# Fitting a helical minibinder to a YfiR family protein

An arginine stands out in this target site, offering a positive charge, hydrogen bonds and a long stalk to lean against. It belongs to a YfiR family protein from a Calditrichota bacterium. The site also includes a leucine-rich helix and a proline-rich loop, and the binder meets it with 64 residues folded into three helices.

Target sequence: MELTKLQKFLTVLLLLSTILYPQEMPVPVDIQYSLFQKILTYDRNLKSRGTEKLVVGIIYQEKFRMSLVAKDNFMAAFNASATKTIEGIAIECIAINIGDSKDITEKIADADVNILYVAPLRVPPLKEIADFCTEKQILTLSGVPDYIKSGLSVGIGQKGNKPEILINLKSAKAEGSNFSSNLLKLATVL

Starting binder: SEEEELISRFLARFSRKDRREFRALYREFDRLVADGDEEGAREAFQDLQDQIPLMRRNARWAAQ

Structure prediction before any mutation:
């Protein structure tokens, strides 16, 4: 089926009207990654989360483009990083496609992760993720500010033209983090 | 064409990488419409819509 000239023009106009969509994840993932590397050095309990390495799981939905691109950019930032350690501990990043799965916690458990980065998700099961990560002592990260407000632990928002560190202190403590006062002074504590 | 000129003017402010990605998504959308794959075309259109906020964010941060 071929579109008429008018139909194609109207389709492009409709497409471009999406410029009015709000920014769900306001900070690019490469900036988030650099900030998370620094933030993690402020957690006194970081080393206790793993033994020989820290495994970062990236949960995403492959059919949701914002989620897929966030996962790809996180992996690219990890791969491009000159060092693959935080305070001498090796870091490994693995991607976990949750798709439309109902058994999200089973997929997280099977990956045996110490830290979970939550990409933008459609219909995000945030309470289920937060409860599971509290139970398993998994640190949660996200670039979606609303997820931190809703029970994940450490995030990156935007304040004016600059990134903003967001910490849900109750959630972080429940997950086993012990962040220094120096970090908490720089963060917006929710 | 009018739609191509509109797309080119819209894309002018974005990075070369983001322009290439948008045009690749648009070609796939065009192909699916031409093939009569209505479900695929709807999903491809959603991908195009999702790409726009990503490119706008990237451009905003690059300008700082």
């Amino acid at each position: 089926m071929e579109l008429t000239k008018l139909q194609k023009f109207l389709t492009v106009l409709l497409l471009l009207s999406t410029i009015l969509y709000p920014q769900e994840m306001p900070v690019p993932v490469d900036i988030q990654y650099s900030l998370f590397q620094k933030i993690l050095t402020y957690d006194r309990n970081l080393k206790s989360r793993g033994t020989e390495k820290l495994v970062v799981g990236i949960i995403y939905q492959e059919k949701f483009r914002m989620s897929l691109v966030a996962k790809d950019n996180f992996m690219a930032a990890f791969n491009a990083s000159a060092t693959k350690t935080i305070e001498g501990i090796a870091i490994e990043c693995i991607a976990i496609n949750i798709g439309d799965s109902k058994d999200i916690t089973e997929k997280i458990a099977d990956a045996d992760v110490n830290i979970l980065y939550v990409a933008p998700l459609r219909v995000p099961p945030l309470k289920e993720i937060a409860d599971f990560c509290t139970e398993k002592q998994i640190l949660t990260l996200s670039g979606v500010p609303d997820y931190i407000k809703s029970g994940l632990s450490v995030g990156i928002g935007q304040k004016g033209n600059k990134p903003e560190i967001l910490i849900n202190l109750k959630s972080a403590k429940a997950e086993g983090s012990n962040f220094s006062s120096n970090l908490l002074k720089l963060a917006t504590v929710l | 064409s009018e739609e191509e000129e509109l797309i080119s003017r819209f894309l002018a402010r974005f990075s070369r990488k983001d322009r290439r990605e948008f045009r690749a998504l648009y070609r796939e959308f065009d192909r699916l419409v031409a093939d009569g794959d209505e479900e695929g075309a709807r999903e491809a259109f959603q991908d195009l819509q999702d790409q726009i906020p990503l490119m706008r964010r990237n451009a905003r941060w690059a300008a700082q």

Nothing here is measured in a lab: structures and outcomes alike are computed predictions. Each candidate makes edits to the best binder so far, called the template.

## The interface from end to end

Q: Would V33Y be expected to bind the target less well than the template?

A: No, about as well. Valine and tyrosine at this spot in binder helix 2 both rest on target Leu3, so the larger ring seems to add little. Val33 stays.

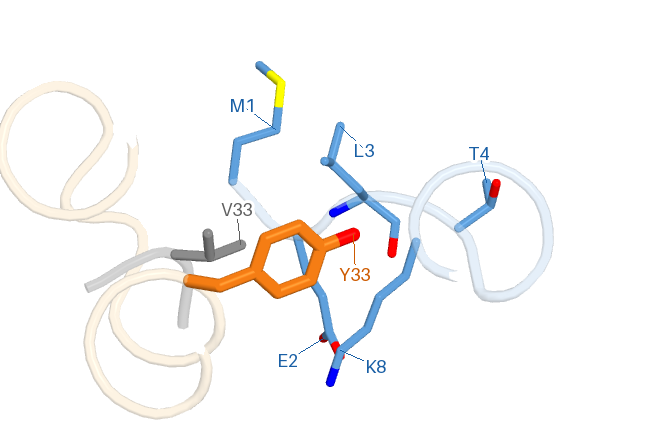
V33Y near target Met1, Leu3 and Lys8, with the old side chain gray, the new one orange and target residues blue. Dashes in these pictures mark polar contacts in a single prediction; the description keeps to bonds found in a majority of the models.

Q: What is the predicted binding consequence of D47M+D50V+R60K?

A: Greatly reduced binding, with no reliable placement on the target. In the template's helix 3, Asp47 grazes the target, Asp50 forms a salt bridge with target Arg122, and Arg60 hydrogen-bonds to target Gln158 and the Pro26 backbone. Removing two acids beside a basic patch may hurt, but no edit is isolated.

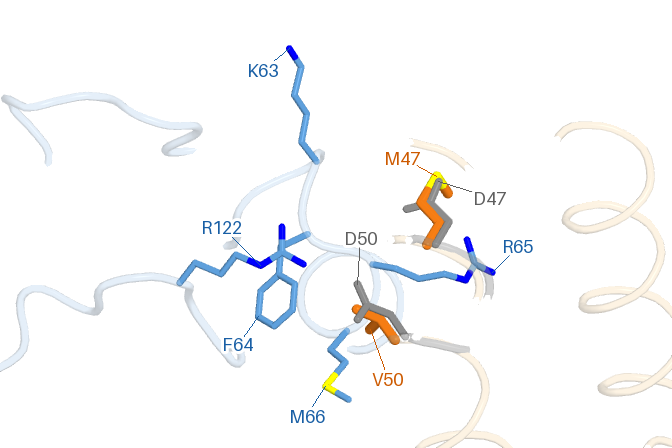
D50V and D47M laid onto the template's pose, near target Lys63, Phe64, Arg65 and Arg122.

Q: Is predicted binding worse or better with L6M+E21Q+I52Q+W61Q?

A: Far worse, and no dependable complex emerges. In the template, Leu6 and Ile52 touch the target's leucine-rich helix, Glu21 pairs with target Arg65, and Trp61 nestles among target Val27, Pro28, Ile31 and Pro163. Polar glutamine is plausibly a poor substitute at the two greasy sites where it lands.

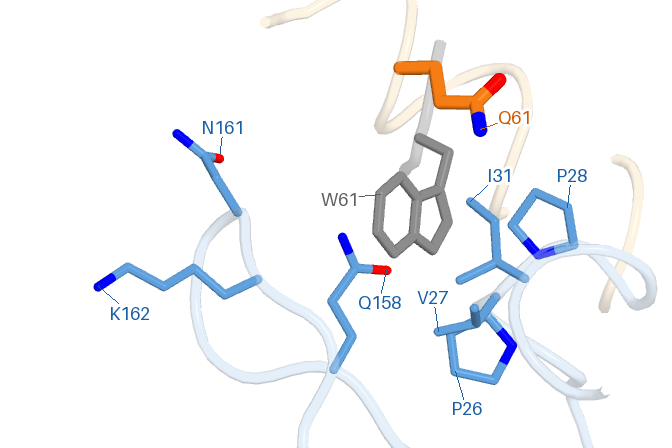
W61Q among target Pro26, Val27, Pro28, Ile31 and Gln158.

Q: Would L6M+Y26W+R60A be expected to bind less well than the template?

A: Yes, less well. Binder Met6 keeps target Phe9 and Val12 but loses Leu13 and Leu16. In helix 2, Trp26 trades target Lys8 for Thr11 and Leu15, while binder Ala60 lacks both of the arginine's hydrogen bonds. Any of these changes could contribute.

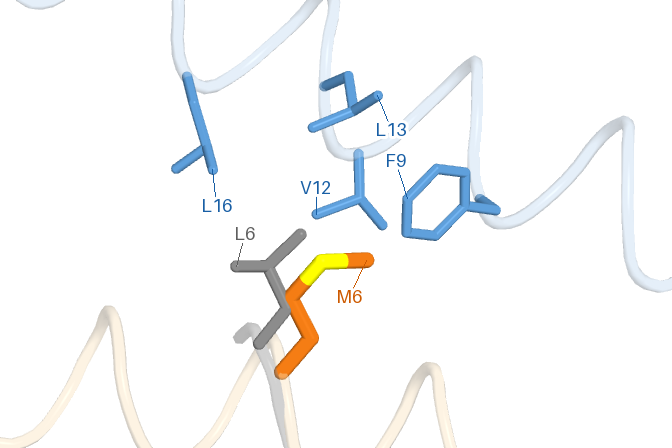
L6M beside target Phe9, Val12, Leu13 and Leu16.

## Around target Arg65 and the leucine-rich helix

Q: What does D47N do to predicted binding?

A: It leaves it essentially unaltered. Binder Asp47 only brushes target Lys63 and Arg65, and asparagine still brushes Arg65, so this charge appears dispensable. The edit is not kept.

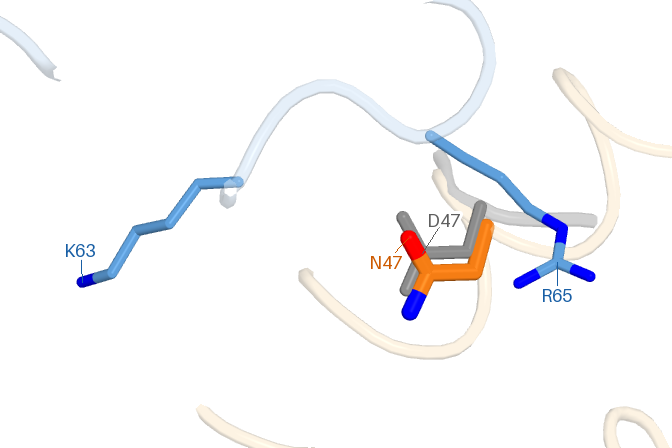
D47N beside target Lys63 and Arg65.

Q: Is modelled binding worse or better with Q51V?

A: Worse. Gln51, in binder helix 3, hydrogen-bonds to target Arg65. Valine is shorter, has no side-chain oxygen to accept that bond, and hardly reaches the arginine. The missing bond is the likely cost.

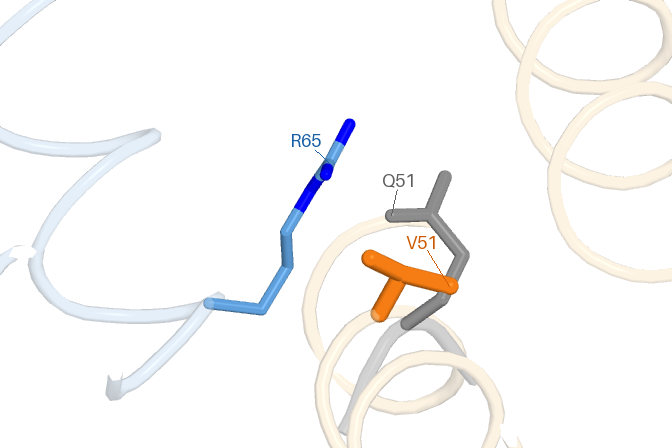
Q51V beside target Arg65.

Q: Would L6M alone be expected to bind less well than the template?

A: No, about as well. In binder helix 1, methionine now covers the same target residues as leucine: Phe9, Val12, Leu13 and Leu16. Either flexible hydrophobic chain seems to suit, which suggests that the earlier loss with L6M+Y26W+R60A involves the other edits. Leu6 stays.

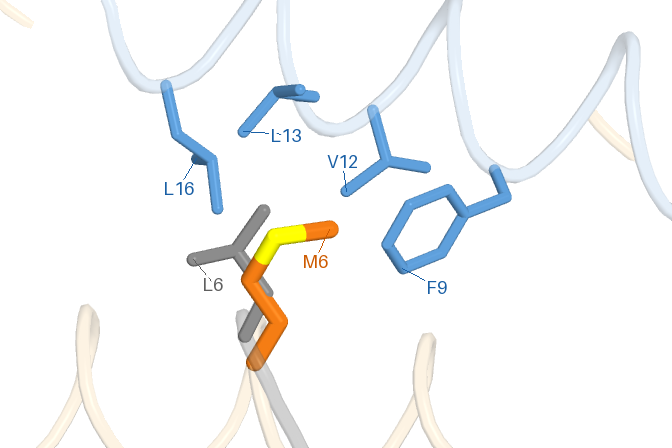
L6M with target Phe9, Val12, Leu13 and Leu16.

Q: What is the predicted binding consequence of R13P+E21D+R42A?

A: Enhanced binding, and this becomes the template. The contacts do not explain it. Binder positions 13, in a loop, and 42, in helix 3, make no lasting target contact before or after. The shorter Asp21 only grazes target Arg65, where Glu21 makes a salt bridge.

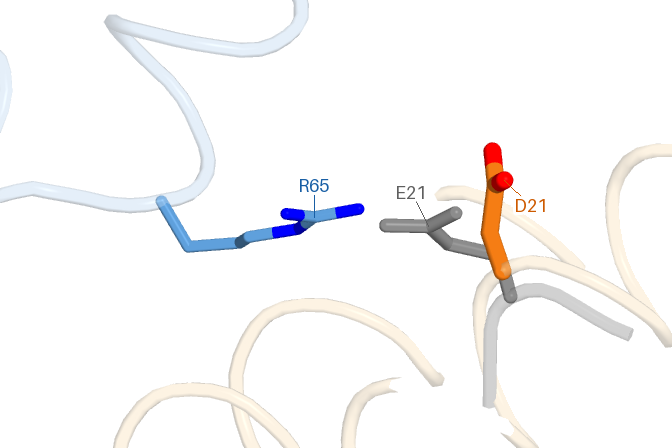
E21D beside target Arg65.

## The pocket by target Pro28

Q: Is predicted binding worse or better with E2I+G36M+W61Q?

A: Far worse, with no trustworthy bound arrangement. In the template, Glu2 scarcely meets target Phe9, and the loop residue Gly36 has no steady partner. Suspicion falls on binder Trp61, which makes broad contact and hydrogen-bonds to the backbone of target Pro26, though this candidate cannot prove it.

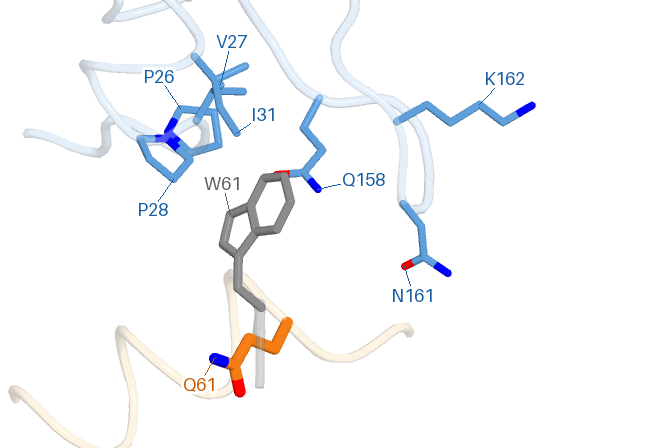
W61Q near target Pro26, Pro28, Ile31 and Lys162.

Q: Would F10Y+K17H+L54H+W61N be expected to bind less well than the template?

A: Yes, far less well, and its position on the target is uncertain. Binder Lys17 has no steady contact, but Phe10 rests on target Leu16, and binder Leu54 on target Met66 and Val69. Both become more polar just as the tryptophan is removed, so several causes are possible.

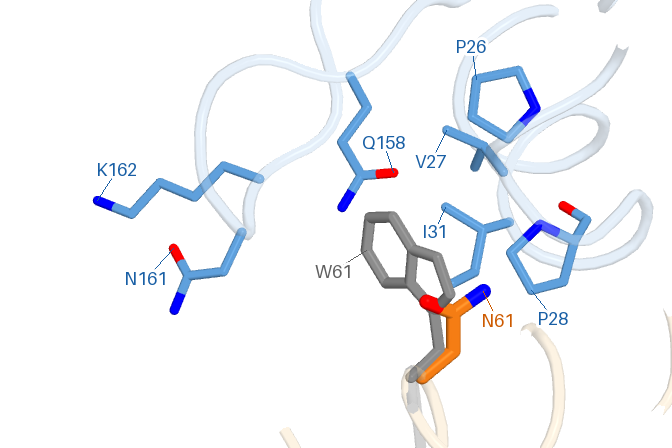
W61N laid onto the template's pose, among target Pro26, Val27, Pro28 and Ile31.

Q: What does W61A do to predicted binding?

A: It greatly reduces it. This single edit near the end of binder helix 3 is enough to leave no convincing complex. Tryptophan's broad ring lies against target Val27, Pro28, Ile31, Gln158, Lys162 and Pro163, and its NH can bond to a backbone oxygen. Alanine, glutamine and asparagine all lack that ring, which probably explains why every candidate carrying one of them here fares badly.

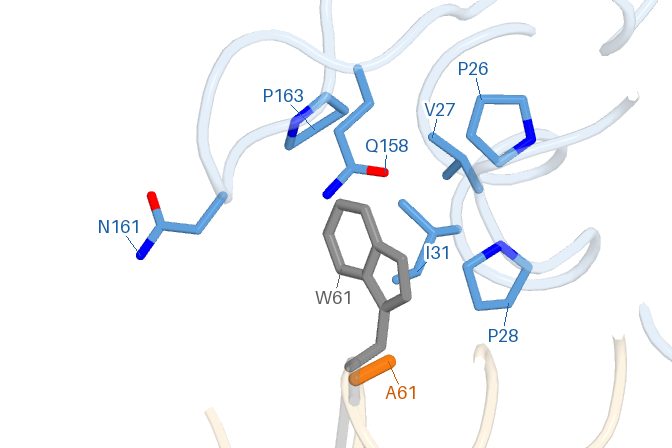
W61A laid onto the template's pose, among target Pro26, Pro28, Ile31 and Pro163.

## The proline-rich loop and target Met66

Q: Is modelled binding worse or better with P53K?

A: Better, and the edit joins the template. Binder Lys53 keeps proline's contact with target Tyr21 and its backbone hydrogen bond to target Gln23, and adds a salt bridge to target Glu24. That pairing may drive the gain, as may removing a proline from helix 3. The binder also shifts, and its Asp50 loses the bridge to target Arg122, so that bridge appears nonessential.

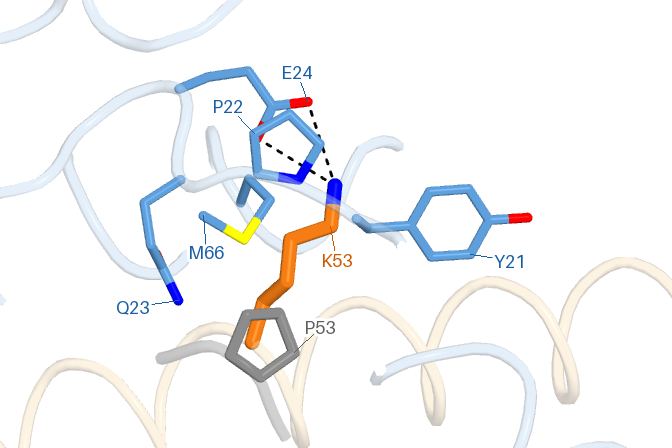
P53K beside target Tyr21, Gln23, Glu24 and Met66.

Q: Would I52T+L54I+R57W be expected to bind less well than the template?

A: Yes, far less well, with no credible docking. Template Ile52 touches target Leu14 and Thr18, and Leu54 meets target Met66 and Val69. Binder Arg57 runs along target Pro26 to Pro28 and bonds to the Met25 backbone. Threonine offers less greasy surface, and a rigid tryptophan may not follow arginine's path, but these effects cannot be separated.

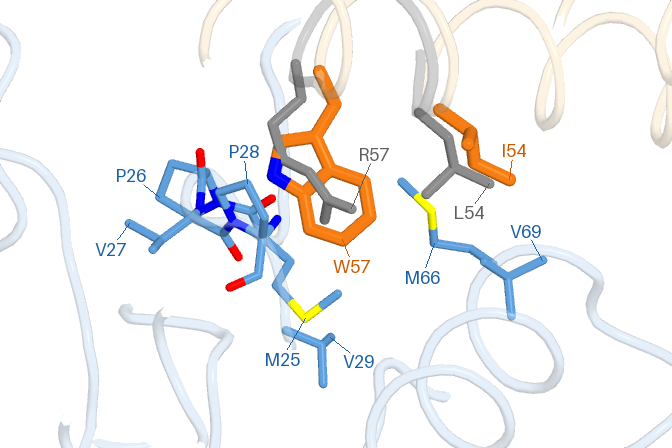
R57W and L54I near target Met25, Pro26, Pro28, Met66 and Val69.

Q: What is the predicted binding consequence of A12E+L54I+M55A+R60I?

A: Enhanced binding, and all four edits carry forward. Binder Ile54 retains target Met66 and Val69. Binder positions 12 and 55 have no steady contact either way, and Arg60 by now only skims target Gln158, so Ile60 gives up little. The binder shifts, restoring a salt bridge from its Glu3 to target Lys8 and contact from its Leu6 to target Phe9, while shedding other helix 1 contacts. No single edit can claim the gain.

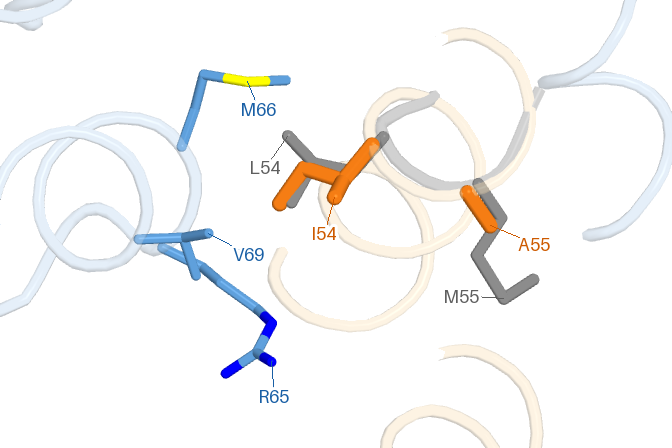
L54I and M55A near target Arg65, Met66 and Val69.

Q: Is predicted binding worse or better with Y26F+Q46V+D50M+R57M?

A: Worse. Binder Met57 still lies along the loop but loses the bond to target Met25, and binder Met50 keeps target Phe64 while losing Arg65 and Met66. Binder position 26 moves from target Val12 to Thr11 and Leu14, and position 46 loses a faint touch on target Arg122. Every edit removes a polar group, which may help explain why the binder slips.

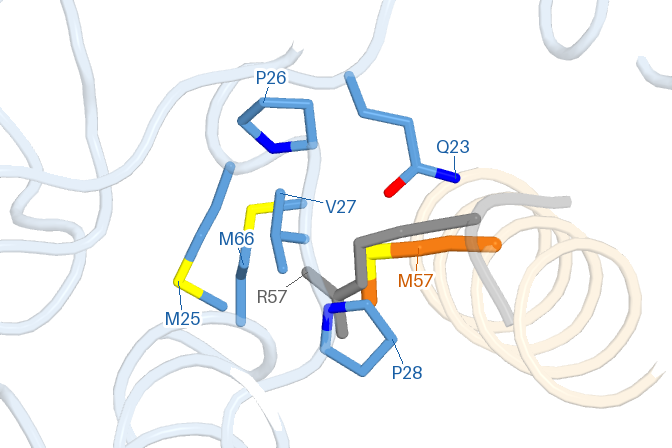
R57M along target Met25, Pro26, Val27 and Pro28.

## Target Leu15, Thr18 and Ile19

Q: Would F14N be expected to bind less well than the template?

A: Yes, less well. Phe14, in a binder loop, only grazes target Ile19, and asparagine makes no steady contact. Elsewhere, binder Glu3 loses its bridge to target Lys8, and binder Phe22 leaves target Leu15. The ring may therefore act indirectly, by bracing the binder's helices.

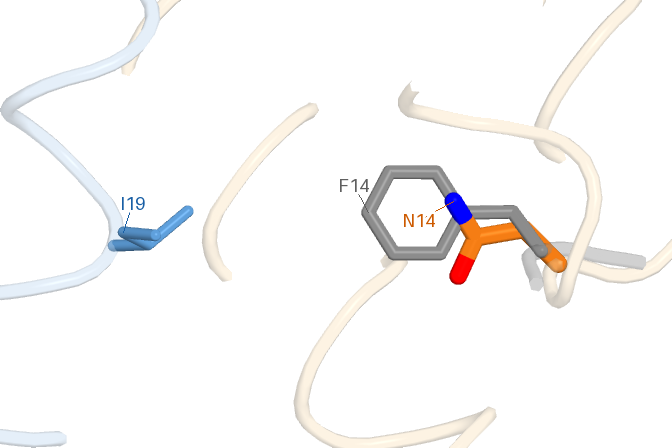
F14N near target Ile19.

Q: What does E2H+L48F+Q49V do to predicted binding?

A: It greatly reduces it. Binder position 2 loses target Phe9, and position 48 loses target Leu15 despite remaining hydrophobic. Binder Gln49 rests on and hydrogen-bonds to target Thr18, whereas valine merely brushes target Leu14. All three losses fall on the same target helix and may add up.

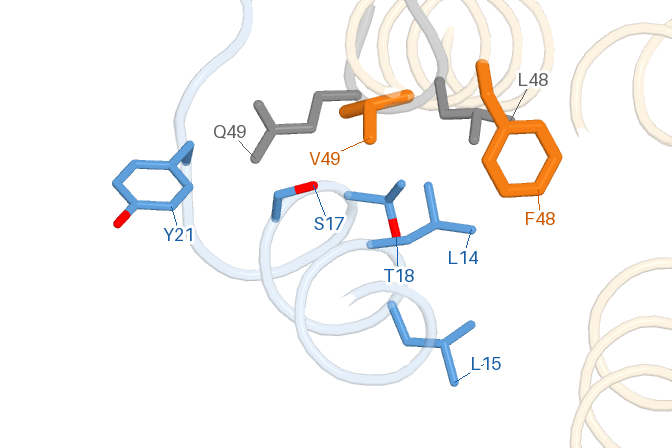
Q49V and L48F near target Leu14, Leu15 and Thr18.

Q: Is modelled binding worse or better with Q49I?

A: Far worse. Isoleucine in binder helix 3 gives up target Thr18 and settles on Leu13 and Tyr21. The binder shifts, and its Leu6 leaves target Phe9 and Leu16. Neither isoleucine nor valine can make glutamine's hydrogen bond, which suggests that this bond aligns the binder along an otherwise greasy helix.

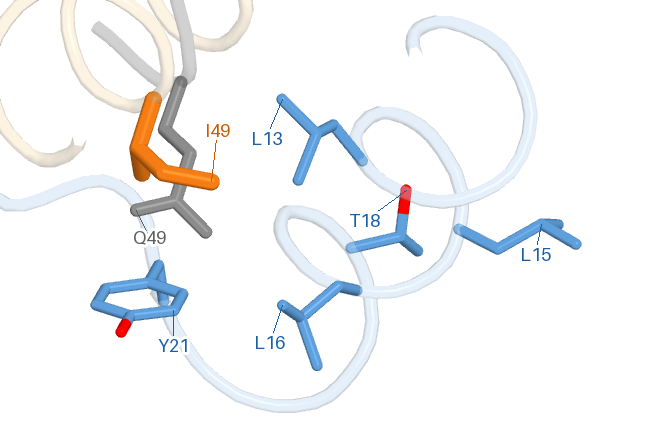
Q49I near target Leu13, Leu16, Thr18 and Tyr21.

## The whole interface

The best design carries A12E+R13P+E21D+R42A+P53K+L54I+M55A+R60I and is predicted to bind far better than the starting binder.

Its sequence: SEEEELISRFLEPFSRKDRRDFRALYREFDRLVADGDEEGAAEAFQDLQDQIKIARRNAIWAAQ

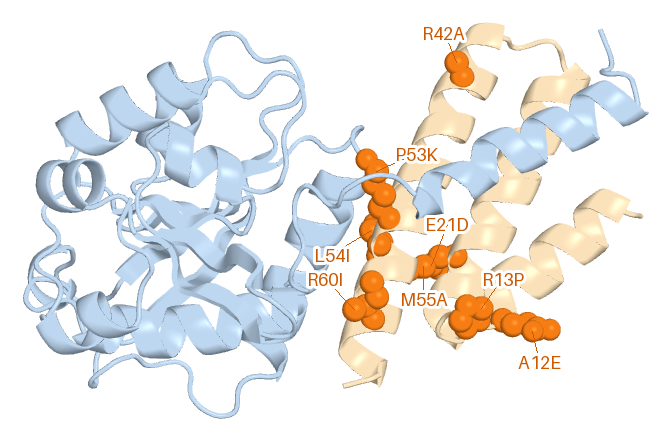
The final complex, with the target pale blue, the binder pale orange and side chains that differ from the start as orange spheres.

The predictions favor a hydrophobic face against the target's leucine-rich helix, supplied by binder Leu6, Ile7, Phe10, Phe22, Phe45, Leu48 and Ile52. Most of these are never edited alone, though methionine is tolerated at 6. Leucine or isoleucine at binder position 54 suits target Met66 and Val69.

Single edits give the firmest guidance. They favor tryptophan at binder position 61 for the pocket by target Pro28, glutamines at 49 and 51 to hydrogen-bond with target Thr18 and Arg65, lysine at 53 facing target Glu24, and phenylalanine at 14, perhaps as internal support. Binder Arg57 along the target loop, Asp50 by target Arg65, and acids facing target Lys8 also look useful, on less direct evidence. Binder positions 33 and 47 allow some variation.

Above all, the predictions argue against shrinking the binder's tryptophan or swapping its hydrogen-bonding glutamines for branched hydrophobic residues, however greasy the neighbouring target surface looks.